Designing a minibinder against an Amphi-Trp domain-containing protein

A lone tryptophan, at the end of a strand, was the landmark of the binding site on this target, an Amphi-Trp domain-containing protein from Bacilli. The binder was a 92-residue miniprotein. Every structure and every effect on binding described here came from a computer model's assessment of the interface, and none was measured.

Target sequence: MQQEKPVPQVFIKHKEVQSIQEFAMMLEKMAQKLKQEGKFTFVQGTEQVEVAPNEQVKVDYKYEVKGEKHQFEIEIEWSPTLAAPSKMSIE

Starting binder: GEIIIISKKEAEELQEWLNAAKYILRIRVEVDKNGEITVTIELYRVPFPKTIDIRREDGKTYVTVDGVVYELPPGYRATIDEYGDVTIYEVQ

Two binder strands paired with the target through backbone hydrogen bonds. The first ran along target H70 to W78, the second along target Q9 to Q18, and both placed side chains against W78. Each variant was compared with the parent, meaning the best design up to that point. All substitutions were made in the binder.

1. P to K at position 47 left predicted affinity about where it was. The proline, at the end of the second strand, had rested against target P6, which the lysine only grazed. Binder W17 meanwhile picked up target A84 and P85. The contact between the two prolines appeared dispensable, and the starting design remained the parent.

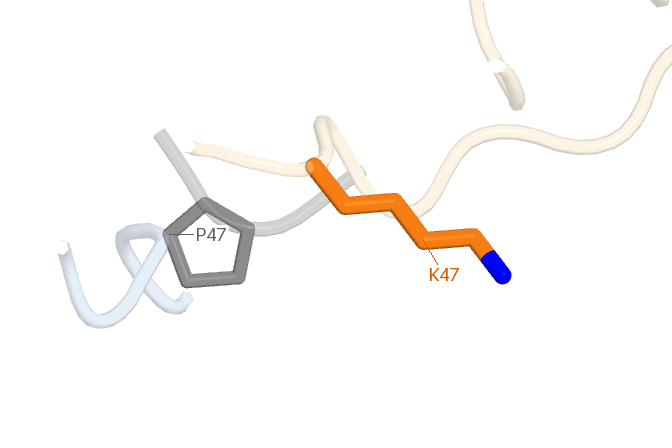
P to K at position 47, with the old binder overlaid on the new pose, the old side chain gray and the new one orange; target residues, blue in close-ups, were too distant to draw. Only one of the repeated predictions is pictured each time, with dashes for its possible hydrogen bonds; the text counts only contacts that most of the models share.

2. L to F at position 43, together with P to K at position 47, scored level with the parent and was not kept. On the second strand, L43 sat among target F11, I12, V51 and W78. Phenylalanine preserved these hydrophobic contacts and also reached target V49, so the pocket seemed to have room for a ring, though without an evident benefit here.

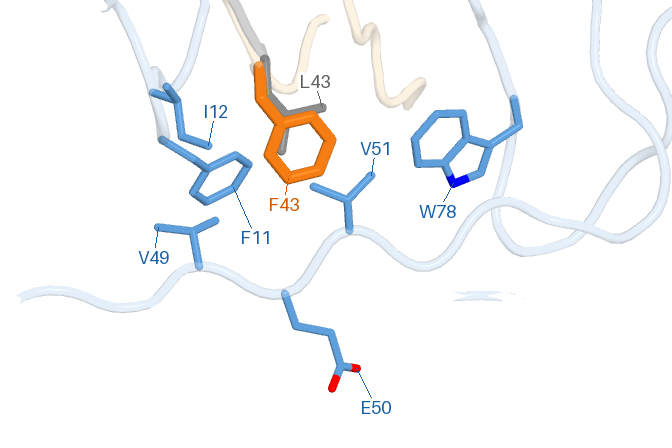
L to F at position 43, with target F11, I12, V49, E50, V51 and W78.

3. Y to R at position 23, R to K at position 28 and K to D at position 50 made no appreciable difference to the modelled interface. R23 kept the backbone bond and packing with target W78, trading target P80 for F11. K28 lost the salt bridge to target E73, and loop position 50 stayed peripheral. Either these changes mattered little or their effects cancelled.

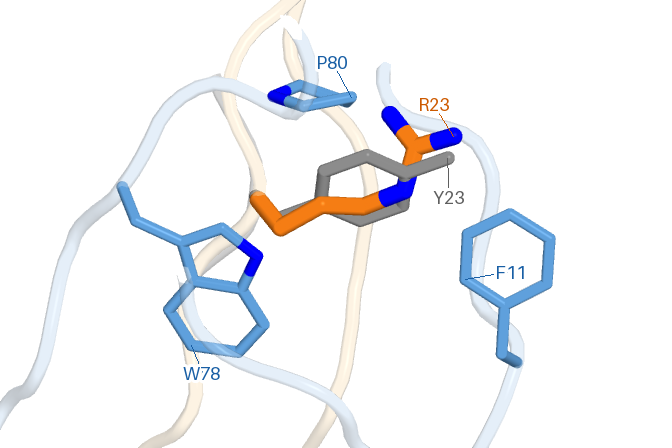
Y to R at position 23, with target F11, W78 and P80.

4. With K to E at position 33, predicted affinity held steady. This loop residue lay against target E68 before and after, so the substitution brought two negative charges together. Any repulsion seemed minor, perhaps because water screens charges on loops.

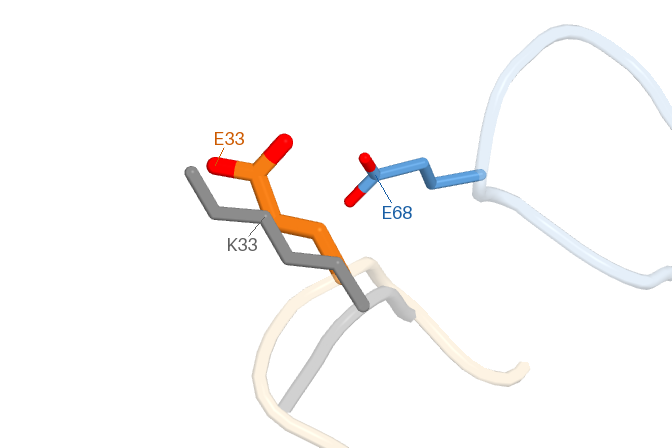
K to E at position 33, beside target E68.

5. D to K at position 32 and R to I at position 45 scored below the parent. D32 had leaned on target K69, whereas the lysine, now matching that residue's charge, found no stable partner. I45 retained the backbone bond to target Q9 and the packing on F11, but binder L43 lost contact with target W78. Either substitution could have been responsible.

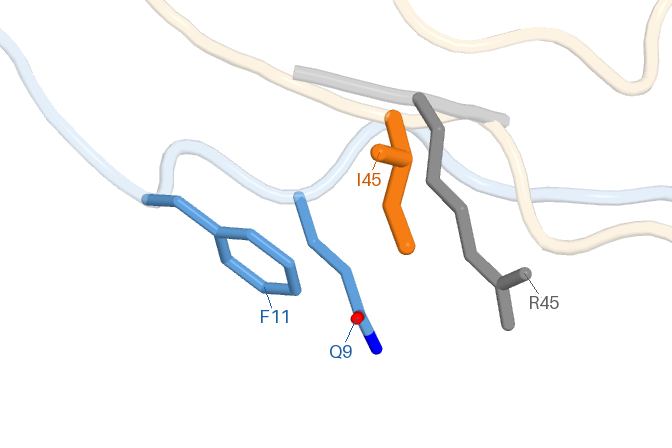
R to I at position 45, with target Q9 and F11.

6. After D to Q at position 32, I to H at position 41 and R to Q at position 45, the modelled interface deteriorated. The old residues had touched target K69, M26 and F11, respectively. The variant could not be placed reliably, so its contacts were unknown. A polar histidine facing the nonpolar M26 was one plausible cause among the three.

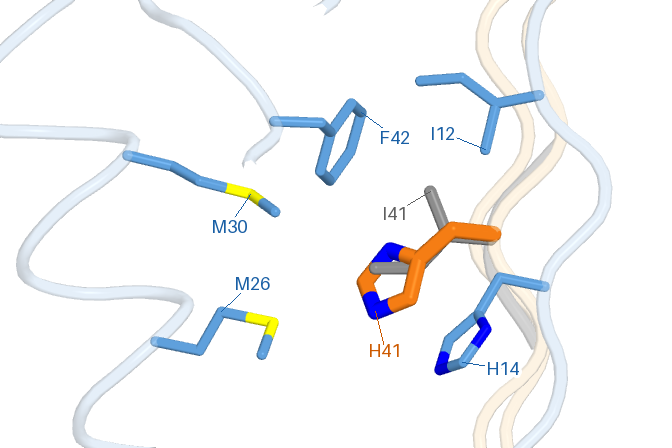
I to H at position 41, with target I12, H14, M26, M30 and F42.

7. E to I at position 36, L to F at position 43 and Y to E at position 44 raised predicted affinity, and all three passed into the new parent. I36 lay on target V17 as the glutamate had, offering it a nonpolar, branched side chain well suited to a strand. F43 again added target V49, and E44 still met target V10. Since F43 had brought no gain in variant 2, I36 was an appealing explanation, but it was not tested alone.

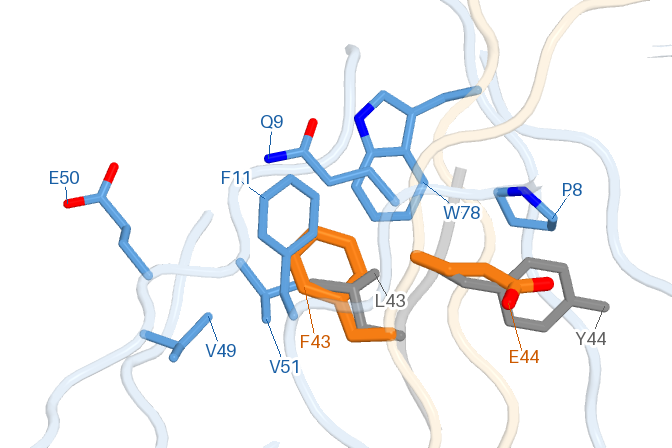
L to F at position 43 and Y to E at position 44, with target residues including Q9, F11, V49, V51 and W78.

8. F to R at position 43 with P to W at position 47 scored far below the parent. No trustworthy arrangement of the complex emerged. F43 had filled the hollow lined by target F11, I12, V49, V51 and W78, where burying a charge would probably be very costly. The bulky tryptophan, replacing a proline that had touched target P6, may have added to the damage.

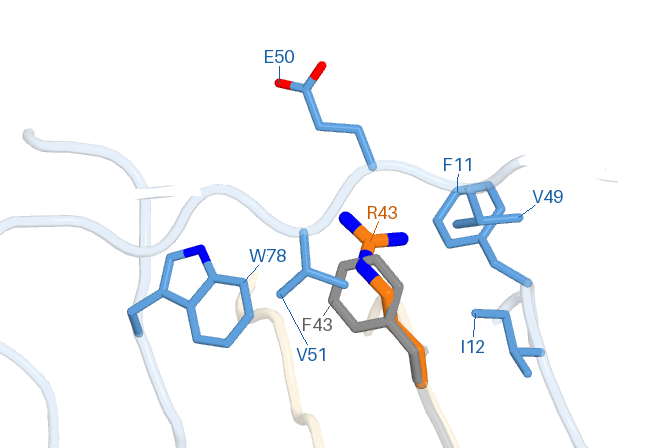
F to R at position 43, with target F11, I12, V49, E50, V51 and W78.

9. Y to V at position 23, I to S at position 41 and R to F at position 45 lowered predicted affinity. All three kept their backbone bonds, but V23 no longer reached target F11, and S41 gave up target M26. F45 added a contact with target P80. The two smaller side chains probably left hydrophobic surface poorly covered, although the individual effects could not be separated.

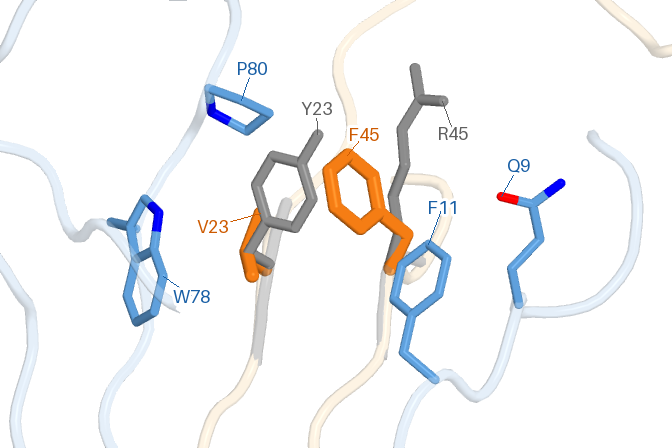
Y to V at position 23 and R to F at position 45, with target Q9, F11, W78 and P80.

10. D to T at position 81 scored much like the parent. Neither residue, on the binder's sixth strand, made lasting contact with the target. Nearby binder Y83 settled against target V7, P8 and Q9, but that extra packing brought no predicted advantage.

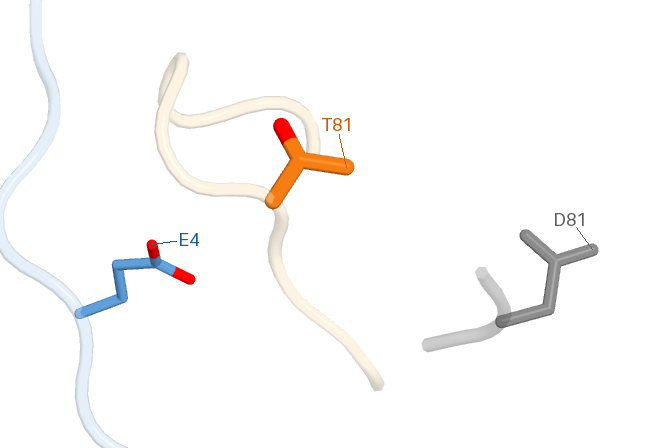
D to T at position 81, with the old binder overlaid on the new pose and target E4 drawn.

11. With E to L at position 30 and D to V at position 53, the modelled interface improved, and both were carried forward. L30, on the first strand, lay against target K69 as the glutamate had; a lysine's long hydrocarbon stem can suit a nonpolar neighbour. On the third strand, position 53 exchanged a hydrogen bond to the backbone of target M1 for packing on Q2. Shedding two negative charges may also have helped against a glutamate-rich target, but neither substitution could be credited alone.

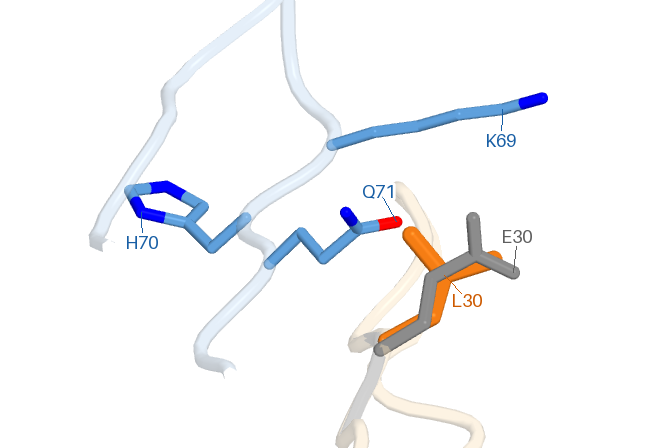
E to L at position 30, with target K69, H70 and Q71.

12. F to P at position 48 made predicted affinity fall. The phenylalanine had reached from its loop to target S79, while proline held no consistent contact. Binder L14 and W17, in the helix, also lost contacts with target L82, A83 and P85. Removing the ring, or stiffening the loop, may have loosened the hold on the target's tail.

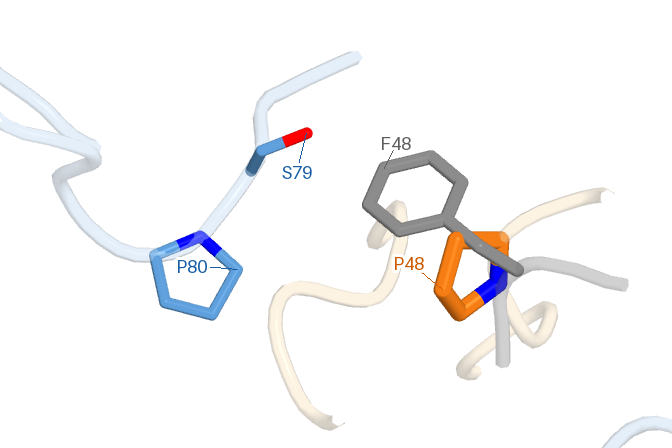
F to P at position 48, with target S79 and P80.

13. R to N at position 28 left the modelled interface about as good as before and was not adopted. Asparagine stayed against target Q71 and replaced the salt bridge to target E73 with a hydrogen bond. Binder R26 formed its own salt bridge to E73, which suggested that the neighbouring arginine could cover the loss.

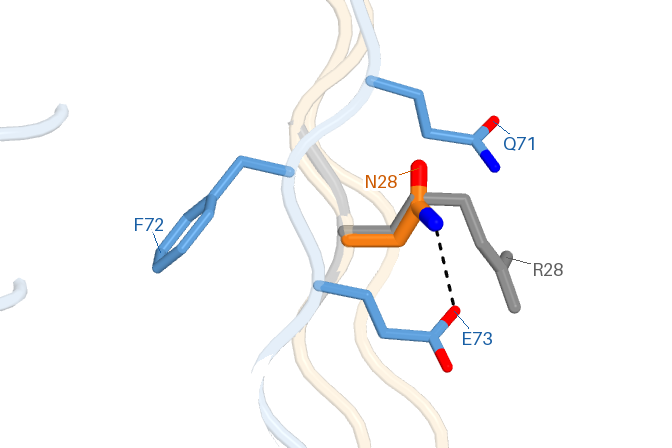
R to N at position 28, with target Q71, F72 and E73.

14. E to Y at position 44 scored above the parent and replaced it, restoring the starting residue. Both side chains rested on target V10, but an aromatic ring probably suited that valine, and the strand, better than a carboxylate. Binder R45 also gained a hydrogen bond to target Q9, and binder R26 a salt bridge to target E73. Variant 7 had therefore probably advanced in spite of its glutamate.

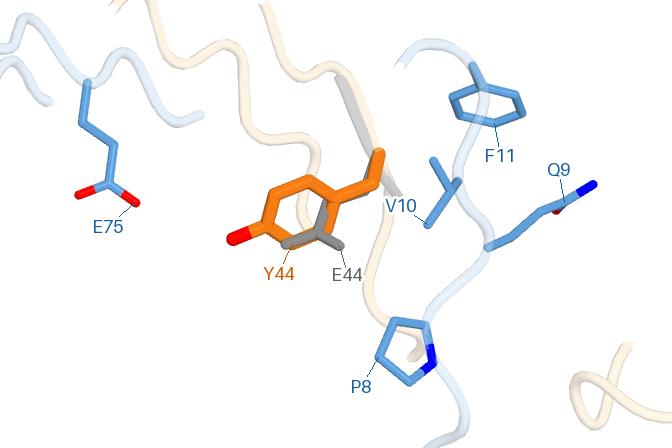
E to Y at position 44, with target P8, Q9, V10, F11 and E75.

15. After V to L at position 46, predicted affinity fell. Valine had only brushed target P6 and P8, and leucine made fuller contact with P8, so the local packing did not explain the result. Elsewhere, binder L25 lost target F42 and binder P49 lost target P6. Valine's greater preference for strands may have mattered.

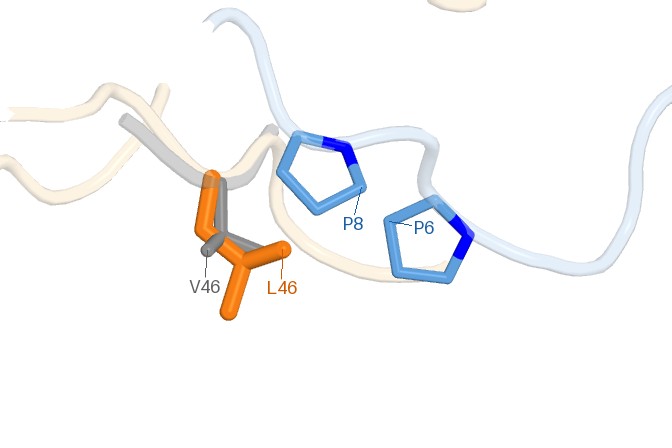
V to L at position 46, with target P6 and P8.

16. K to I at position 22 and V to M at position 53 scored on a par with the parent, which was retained. Isoleucine gave up the salt bridge to target E77 at the start of the first strand, and methionine, like valine, merely skimmed target M1. That salt bridge appeared to contribute little.

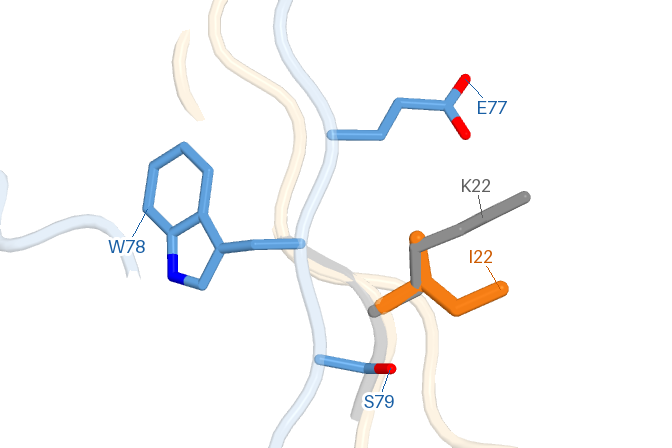
K to I at position 22, with target E77, W78 and S79.

17. A to G at position 21 and F to M at position 43 caused the modelled interface to deteriorate. Position 21 remained at the fringe of target W78 to P80. M43 kept most of the pocket but lost target V49, and binder L25 came away from target F40. Leucine had also missed V49 yet matched phenylalanine in variant 2, so the flexibility of methionine or glycine seemed a likelier cause than that contact alone.

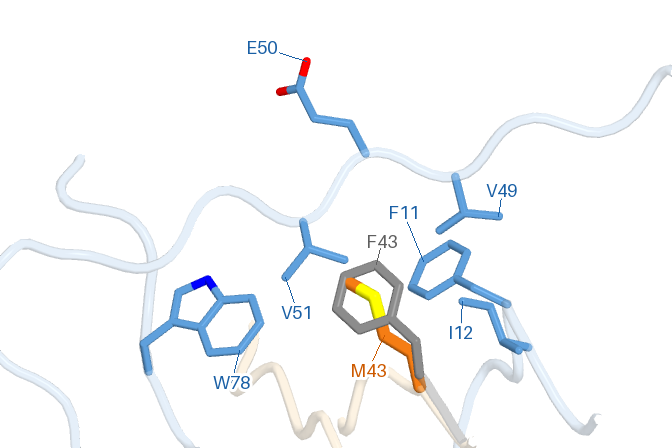
F to M at position 43, with target F11, I12, V49, E50, V51 and W78.

18. I to S at position 52 scored below the parent. Both residues, on the third strand, made only glancing contact with the target's first few residues, so the interface offered no clear explanation. The isoleucine may instead have supported the binder's own fold.

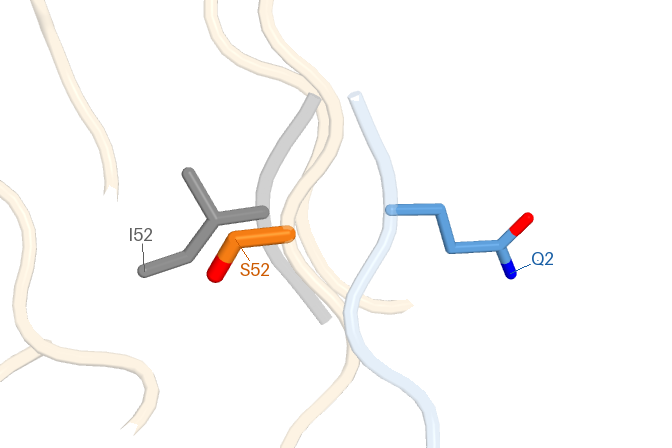
I to S at position 52, near target Q2.

The best design was variant 14, which scored far above the start and had a confidently predicted interface. It carried E to L at position 30, E to I at position 36, L to F at position 43 and D to V at position 53.

Final binder: GEIIIISKKEAEELQEWLNAAKYILRIRVLVDKNGIITVTIEFYRVPFPKTIVIRREDGKTYVTVDGVVYELPPGYRATIDEYGDVTIYEVQ

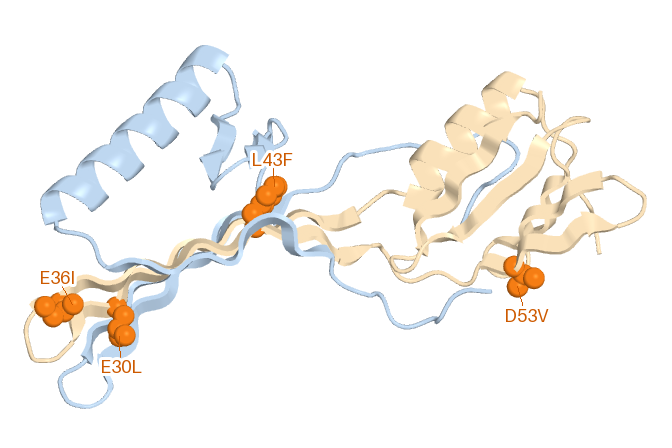
The final complex, with the target pale blue, the binder pale orange and side chains that differ from the start as orange spheres.

The predictions favored a binder that paired two strands with the target and covered its hydrophobic surface. On the first strand, binder Y23 and L25 lay against target W78, with I27 on target M30 and V29 on target F23. On the second, binder I41 covered target M26 and F42, and position 43 suited phenylalanine or leucine in the pocket beside W78. Single substitutions supported tyrosine over glutamate at binder position 44, valine over leucine at 46, phenylalanine over proline at 48 and isoleucine over serine at 52. Nonpolar residues in place of acids at 30, 36 and 53 were favored too, though only in combinations.

Charge at binder positions 22, 28 and 33 appeared negotiable. The predictions disfavored variants with a polar residue at 41 or without the arginine at 45, always alongside other substitutions, and the steepest predicted loss came from the pair that put tryptophan at 47 and an arginine at pocket position 43.